# Exploring a minibinder for a type III secretion system chaperone

The target is a type III secretion system chaperone from Enterobacterales.

Target sequence: MPSTDVAVLIEQQLDQGSGELALWIDDMPVRLQRQPGGWFYIIEMALPVAINGRVLELALRLTAPGLAHFEQESAALCFNPQNETLNLIFRLKNDRTDYAVSQLESLCNQCEVWQETLQSVLTQQRVKMPV

Starting binder sequence: NSNKSKKELEKEEIRRQIFENEEFYESMVDLHKEFKEKAKKFGKEGKKVKEIFFEGTAKNAAEIIKELKEKIKEKRAML

Predicted structure:
Amino acid sequence: MPSTDVAVLIEQQLDQGSGELALWIDDMPVRLQRQPGGWFYIIEMALPVAINGRVLELALRLTAPGLAHFEQESAALCFNPQNETLNLIFRLKNDRTDYAVSQLESLCNQCEVWQETLQSVLTQQRVKMPV
Amino acid sequence: NSNKSKKELEKEEIRRQIFENEEFYESMVDLHKEFKEKAKKFGKEGKKVKEIFFEGTAKNAAEIIKELKEKIKEKRAML
């Protein structure tokens, strides 16, 4: 859950209308970044091992309908090939601070459930997916 | 100079696919159980968003299990 200090930092960044705020929320590196098209949250997932395509495909099949339960505020899952990381990316619908803070809480929850799901799939590493 | 016929090679491939699908089926049963347990745990903790998420994940695992049963049945019929 974001602290009051985090909410002040978010408000200040949104008021600037540009730039980037880098945050560390419960060991998750989160960025609030101004880009063409609006403000974006970007959360890099901490994963214990490299994820292969078969594990990712299974995880996507398992999670995609469940993400709709974040009330149409689900983040996009993106793979960054330069550093081989998975990222959650969400474009804010407006620049109100209370909305941005609430959405940060939701995104951190989404990141946690993604990490738990991927870890569960990896723990079942004996899974051999049909080609 | 392989001595195996085309029909024998096709049946060997089908048997391999059945084995792979049966292994996948077993791990999906384990994942389904794990996701149901996570949903129950988060429900007891009052973490509603996570509870709902893992209920959905468990439902999706159950659907994959159903698909695998049908796929295995179809492949066994080819033998």

Every structure and every shift in binding described here comes from computation, not from measurement.

## Trial 1: I52Y

Is predicted binding better after I52Y, or not?

Result: Not better; about the same. Ile52, on the binder's second helix, rests against target His69, and tyrosine keeps that partner without finding another. Binder Asn60 gains a hydrogen bond to the backbone of target Arg61, to no evident benefit. The starting design remains our template, the best so far and the basis for the next mutation.

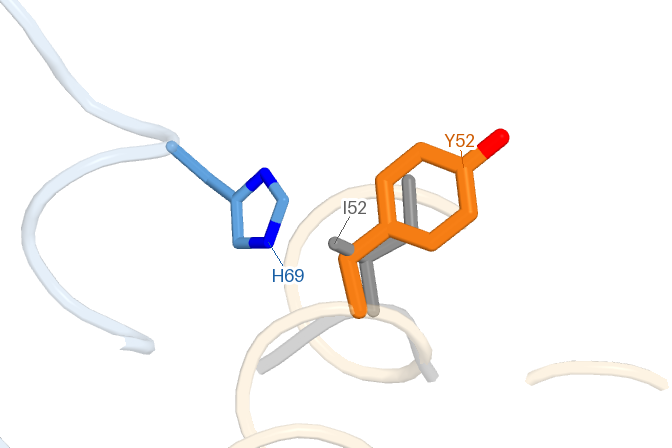
I52Y beside target His69, with the old side chain in gray, the new one in orange and the target in blue. Each close-up shows one of several predicted models, with close polar atoms joined by dashes; a bond that most other predictions lack is treated as absent in the text.

## Trial 2: F24Y

What is the expected effect of F24Y on binding?

Result: Essentially none is expected. Phe24, on the binder's first helix, touches target Leu58, Met129 and Pro130. The more polar tyrosine keeps only Leu58, while binder Asn60 again bonds to the target's Arg61 backbone. Either these changes offset each other or they matter little. The template stays.

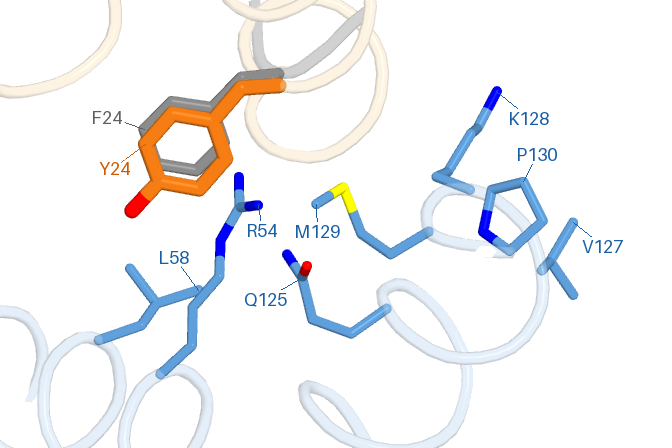
F24Y among target residues including Leu58, Met129 and Pro130.

## Trial 3: S27G

Is modelled binding to the target worse or better with S27G?

Result: Better. Ser27, on the first helix, only grazes target Gln124, and glycine lightly brushes Gln124, Arg126 and Val127. The firmer gains are nearby: binder Glu26 now meets target Arg126, and binder Met28 and Leu31 reach target Val127. Removing the side chain plausibly lets this stretch of the target settle closer. S27G joins the template.

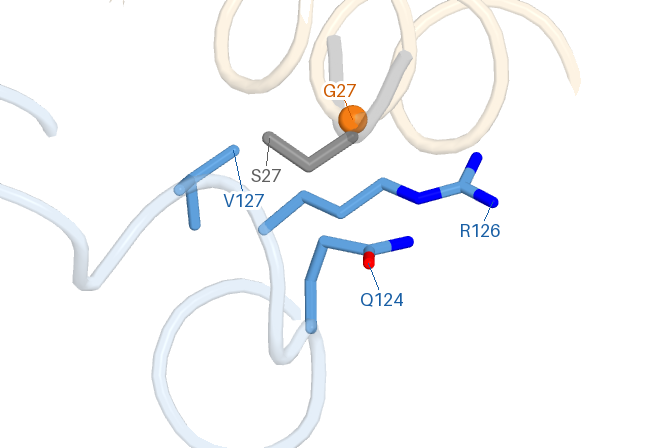
S27G with target Gln124, Arg126 and Val127.

## Trial 4: F24Y

Does F24Y, made in the present template, improve predicted recognition of the target?

Result: No; predicted recognition is largely unaffected. Binder Phe24 now lies against target Leu58 and Val127, and tyrosine retains only Val127. The bond from binder Asn60 to the target's Arg61 backbone appears once more. The added hydroxyl offers no advantage in either background, so we keep Phe24.

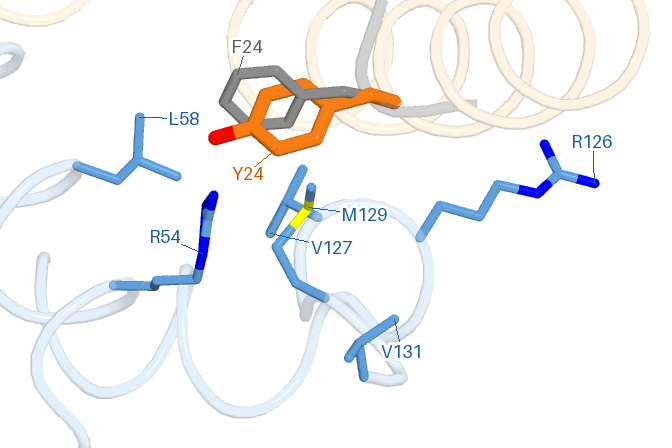
F24Y among target residues including Leu58, Arg126 and Val127.

## Trial 5: I64Q

After I64Q, is computed binding better, or not?

Result: It is worse. Ile64, on the second helix, nestles against target Arg61 and Leu62, whereas glutamine scarcely reaches Arg61. The salt bridge from binder Glu67 to that arginine disappears, and binder Met28 and Phe35 lose touch with target Val127 and Ser120, respectively. A polar amide seems a poor match for a surface made of leucine and arginine's hydrocarbon stem. Ile64 stays.

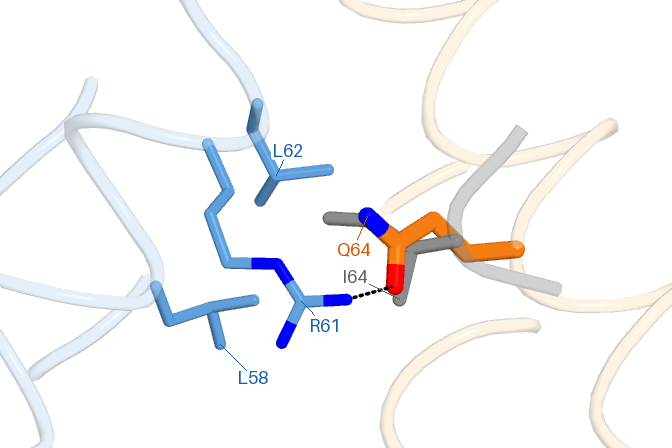
I64Q with target Leu58, Arg61 and Leu62.

## Trial 6: F54K

Briefly, what should we expect F54K to do to binding?

Result: It is expected to diminish binding greatly. Phe54, on the second helix, covers target Val113 and Glu116. Lysine might look like a partner for the glutamate, but the variant cannot be placed reliably on the target, so we have no new contacts to read. Losing the ring's nonpolar cover over Val113 is a plausible cause. We keep Phe54.

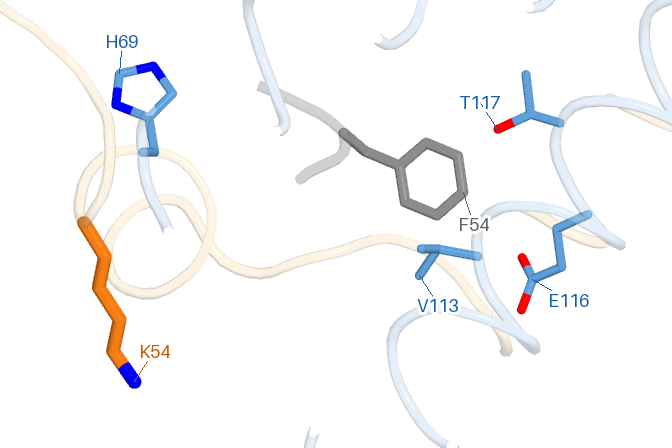
F54K laid onto the template's pose, with target His69, Val113, Glu116 and Thr117.

## Trial 7: E67Y

With E67Y, is predicted binding worse or better?

Result: Worse. Glu67, on the second helix, forms a salt bridge with target Arg61, while the uncharged tyrosine finds no lasting partner. Binder Ile64 also loses its hold on target Arg61 and Leu62. Together with I64Q, this suggests that the charge pair and the neighbouring nonpolar contact support each other. The template retains Glu67.

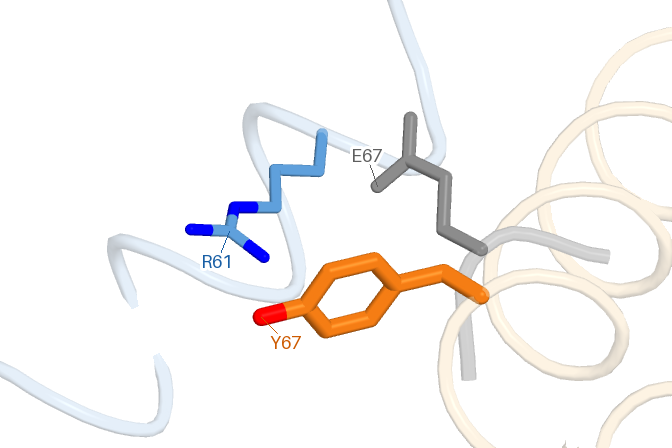
E67Y beside target Arg61.

## Trial 8: F53M

Does F53M confer improved recognition of the target in the model?

Result: Yes, modelled recognition improves. Phe53, on the second helix, contacts target Thr63, Phe70 and Val113. Methionine keeps Val113 and trades the others for Leu67 and Gln110. Binder Val49 and Lys50 both reach target Asn109, although binder Phe42 leaves target Glu116. A flexible nonpolar chain may fit between these target helices more comfortably than a rigid ring. We carry F53M forward.

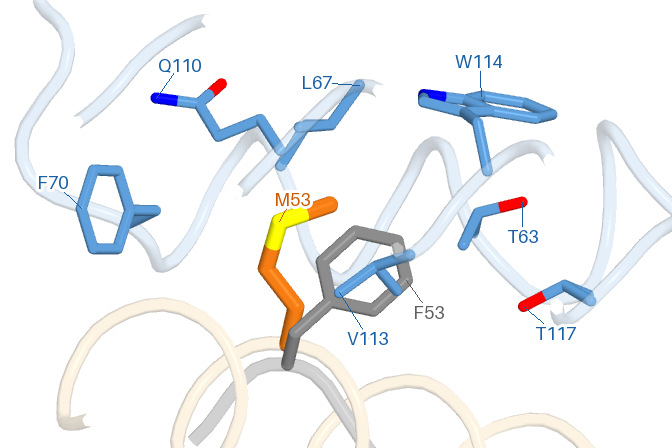
F53M among target residues including Thr63, Leu67, Phe70, Gln110 and Val113.

## Trial 9: E23N

Is binding predicted to be better after E23N, or not?

Result: Not better; roughly unchanged. Glu23, on the first helix, makes a salt bridge with target Arg126, and the shorter, neutral asparagine only skims that residue. This bridge appears dispensable, perhaps because water competes well for both charges. The template keeps Glu23.

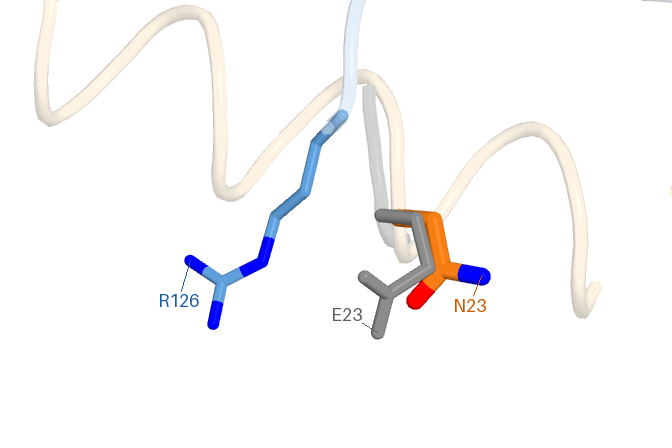
E23N beside target Arg126.

## Trial 10: G27L

A short answer, please: what is the expected effect of G27L?

Result: It is expected to weaken binding. Where binder Gly27 only brushes the target, leucine presses against target Gln124 and Lys128. Yet binder Glu23 and Glu26 lose target Arg126, and binder Phe24 loses target Val127. The bulk probably displaces this target segment, which fits glycine also outperforming serine. Gly27 stays.

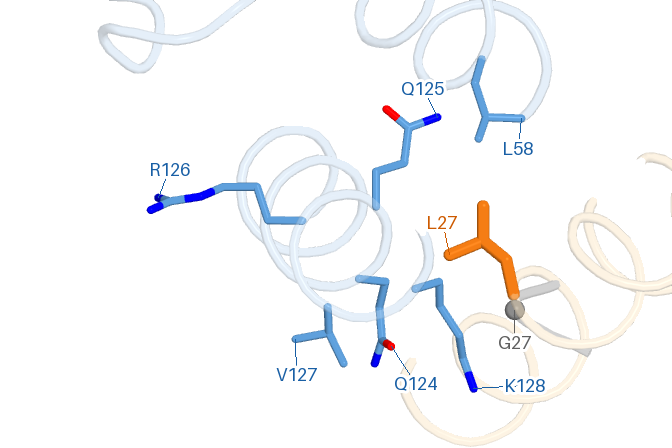
G27L among target residues including Gln124, Arg126, Val127 and Lys128.

## Trial 11: F35M

Is computed binding to the target worse or better with F35M?

Result: Worse. Phe35, on the first helix, sits against target Leu62, Thr117 and Ser120; methionine loses Leu62 and hardly reaches the others. Binder Phe24 shifts from target Val127 to Gln125, and binder Glu23 and Glu26 release target Arg126. Binder Leu31 picks up target Leu62 and binder Glu34 hydrogen bonds to target Gln124, apparently without compensating. This site seems to need the broad ring, so we keep Phe35.

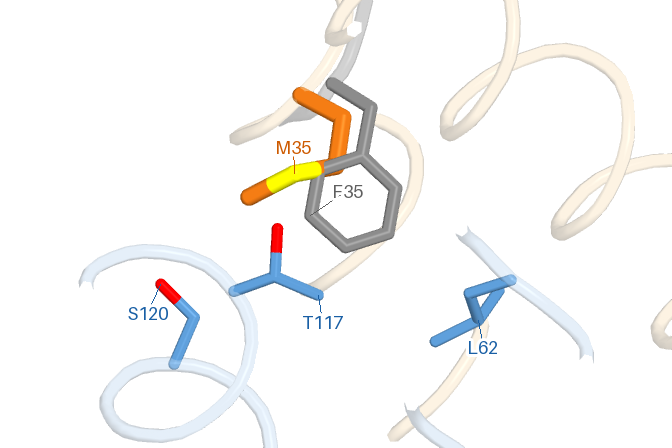
F35M with target Leu62, Thr117 and Ser120.

## Trial 12: E23D

Is E23D predicted to improve recognition of the target?

Result: No; predicted recognition hardly changes. Aspartate is one carbon shorter than binder Glu23, but it preserves the salt bridge to target Arg126 and also leans against that residue. Since glutamate, aspartate and asparagine all fare alike, charge here seems to count for little. The template is unchanged.

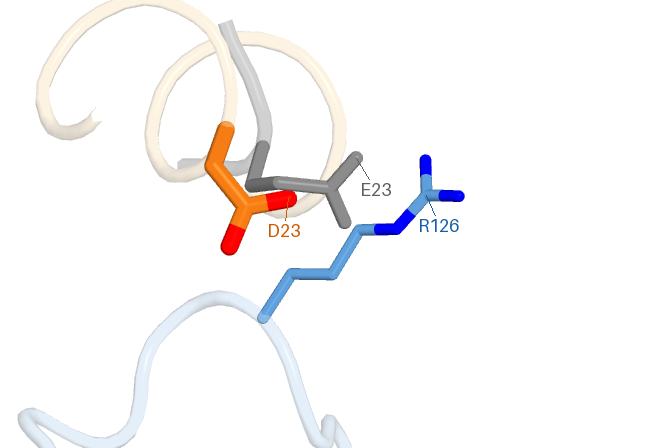
E23D beside target Arg126.

## Trial 13: N60G

Is modelled binding better after N60G, or not?

Result: Better, yes. Asn60, on the second helix, hydrogen bonds to the backbone of target Leu62 and touches both Leu62 and Pro65. Glycine only grazes them, while binder Met53 gains contact with target Gly66. The contacts alone do not readily explain the improvement, though a closer approach of the helices may outweigh the lost bond. N60G enters the template.

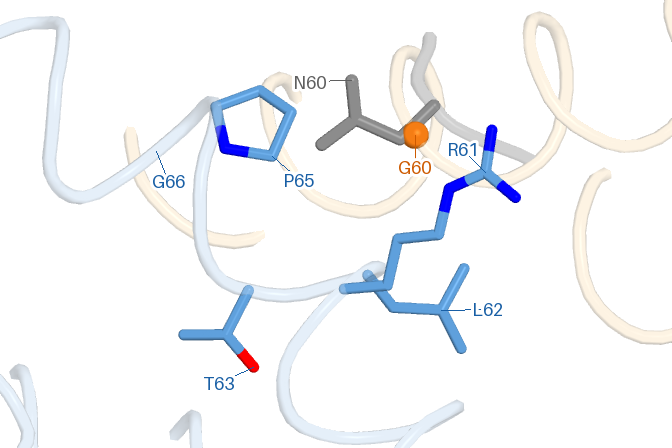
N60G among target residues including Leu62, Pro65 and Gly66.

## Trial 14: E20Q

In short, what effect is E20Q expected to have on binding?

Result: It is expected to have next to none. Glu20, on the first helix, touches Val131 at the end of the target chain. Its neutral counterpart, glutamine, makes only glancing contact with target Pro130, which binder Phe24 no longer reaches. Neither the charge nor these contacts appear important, and Glu20 stays.

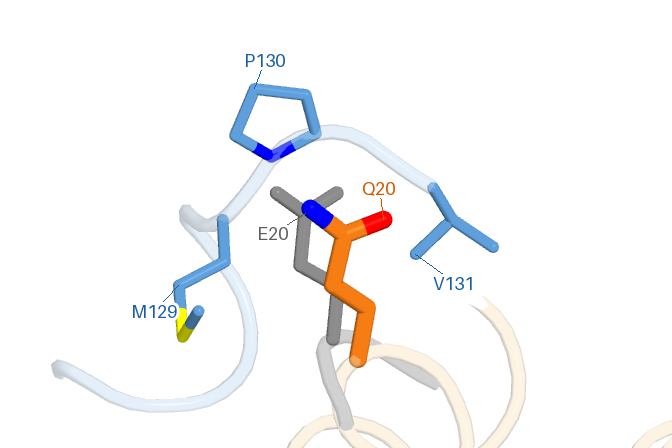
E20Q with target Met129, Pro130 and Val131.

## Trial 15: E20W

Does E20W leave predicted binding worse or better?

Result: Neither; it is about the same. Despite its size, tryptophan exchanges binder Glu20's contact with target Val131 for only a faint touch on Pro130, and binder Phe24 again loses that proline. The target's tail seems to offer the ring no pocket. The template stands.

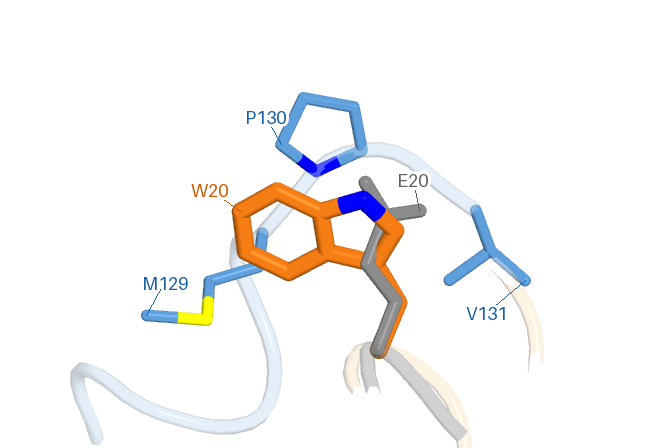
E20W with target Met129, Pro130 and Val131.

## Trial 16: E20I

Does E20I confer better computed recognition of the target?

Result: No; computed recognition is much as before. Isoleucine likewise gives up target Val131 and just brushes Pro130, this time with no losses elsewhere. Charged, polar, aromatic and branched side chains all fare similarly, suggesting that binder position 20 is peripheral. We keep Glu20.

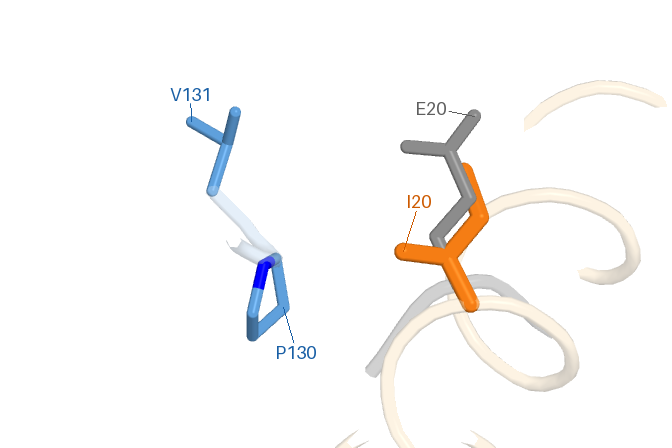
E20I with target Pro130 and Val131.

## The design with S27G, F53M and N60G

The best design overall carries S27G, F53M and N60G. It is predicted to bind far better than the starting design, and its interface is modelled with confidence.

Final binder sequence: NSNKSKKELEKEEIRRQIFENEEFYEGMVDLHKEFKEKAKKFGKEGKKVKEIMFEGTAKGAAEIIKELKEKIKEKRAML

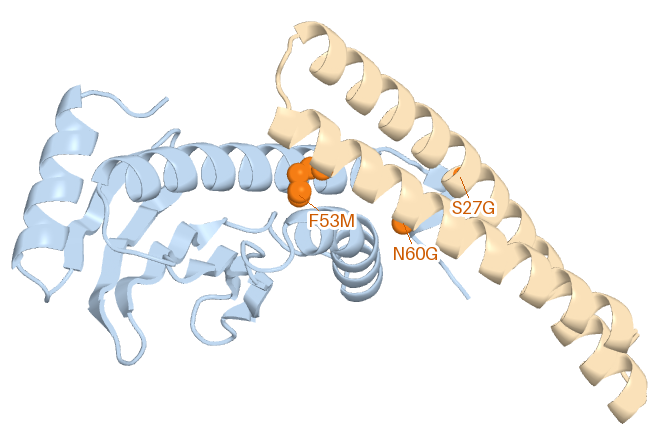
The whole final complex, with the target in pale blue, the binder in pale orange and the S27G, F53M and N60G sites as orange spheres.

What, then, does this target want from a binder? The predictions favor nonpolar side chains from both binder helices: Phe35 and Ile64 around target Leu62, and Met53 and Phe54 around target Val113. Shape appears to matter as well, since methionine beats phenylalanine at binder position 53 but loses to it at 35. They also favor binder Glu67 opposite target Arg61, and glycine at binder positions 27 and 60, where leaving room seems to help neighbours reach the target.

The final model also pairs binder Lys38 and Lys50 with target Glu116 and Glu112, though no trial tests those salt bridges. Binder positions 20 and 23 tolerate every substitution tried, and tyrosine brings no predicted gain at 24 or 52. The predictions argue against a bulky residue at 27, a polar one at 64, trading the charge at 67 for a ring and, most strongly, replacing the ring at 54 with lysine.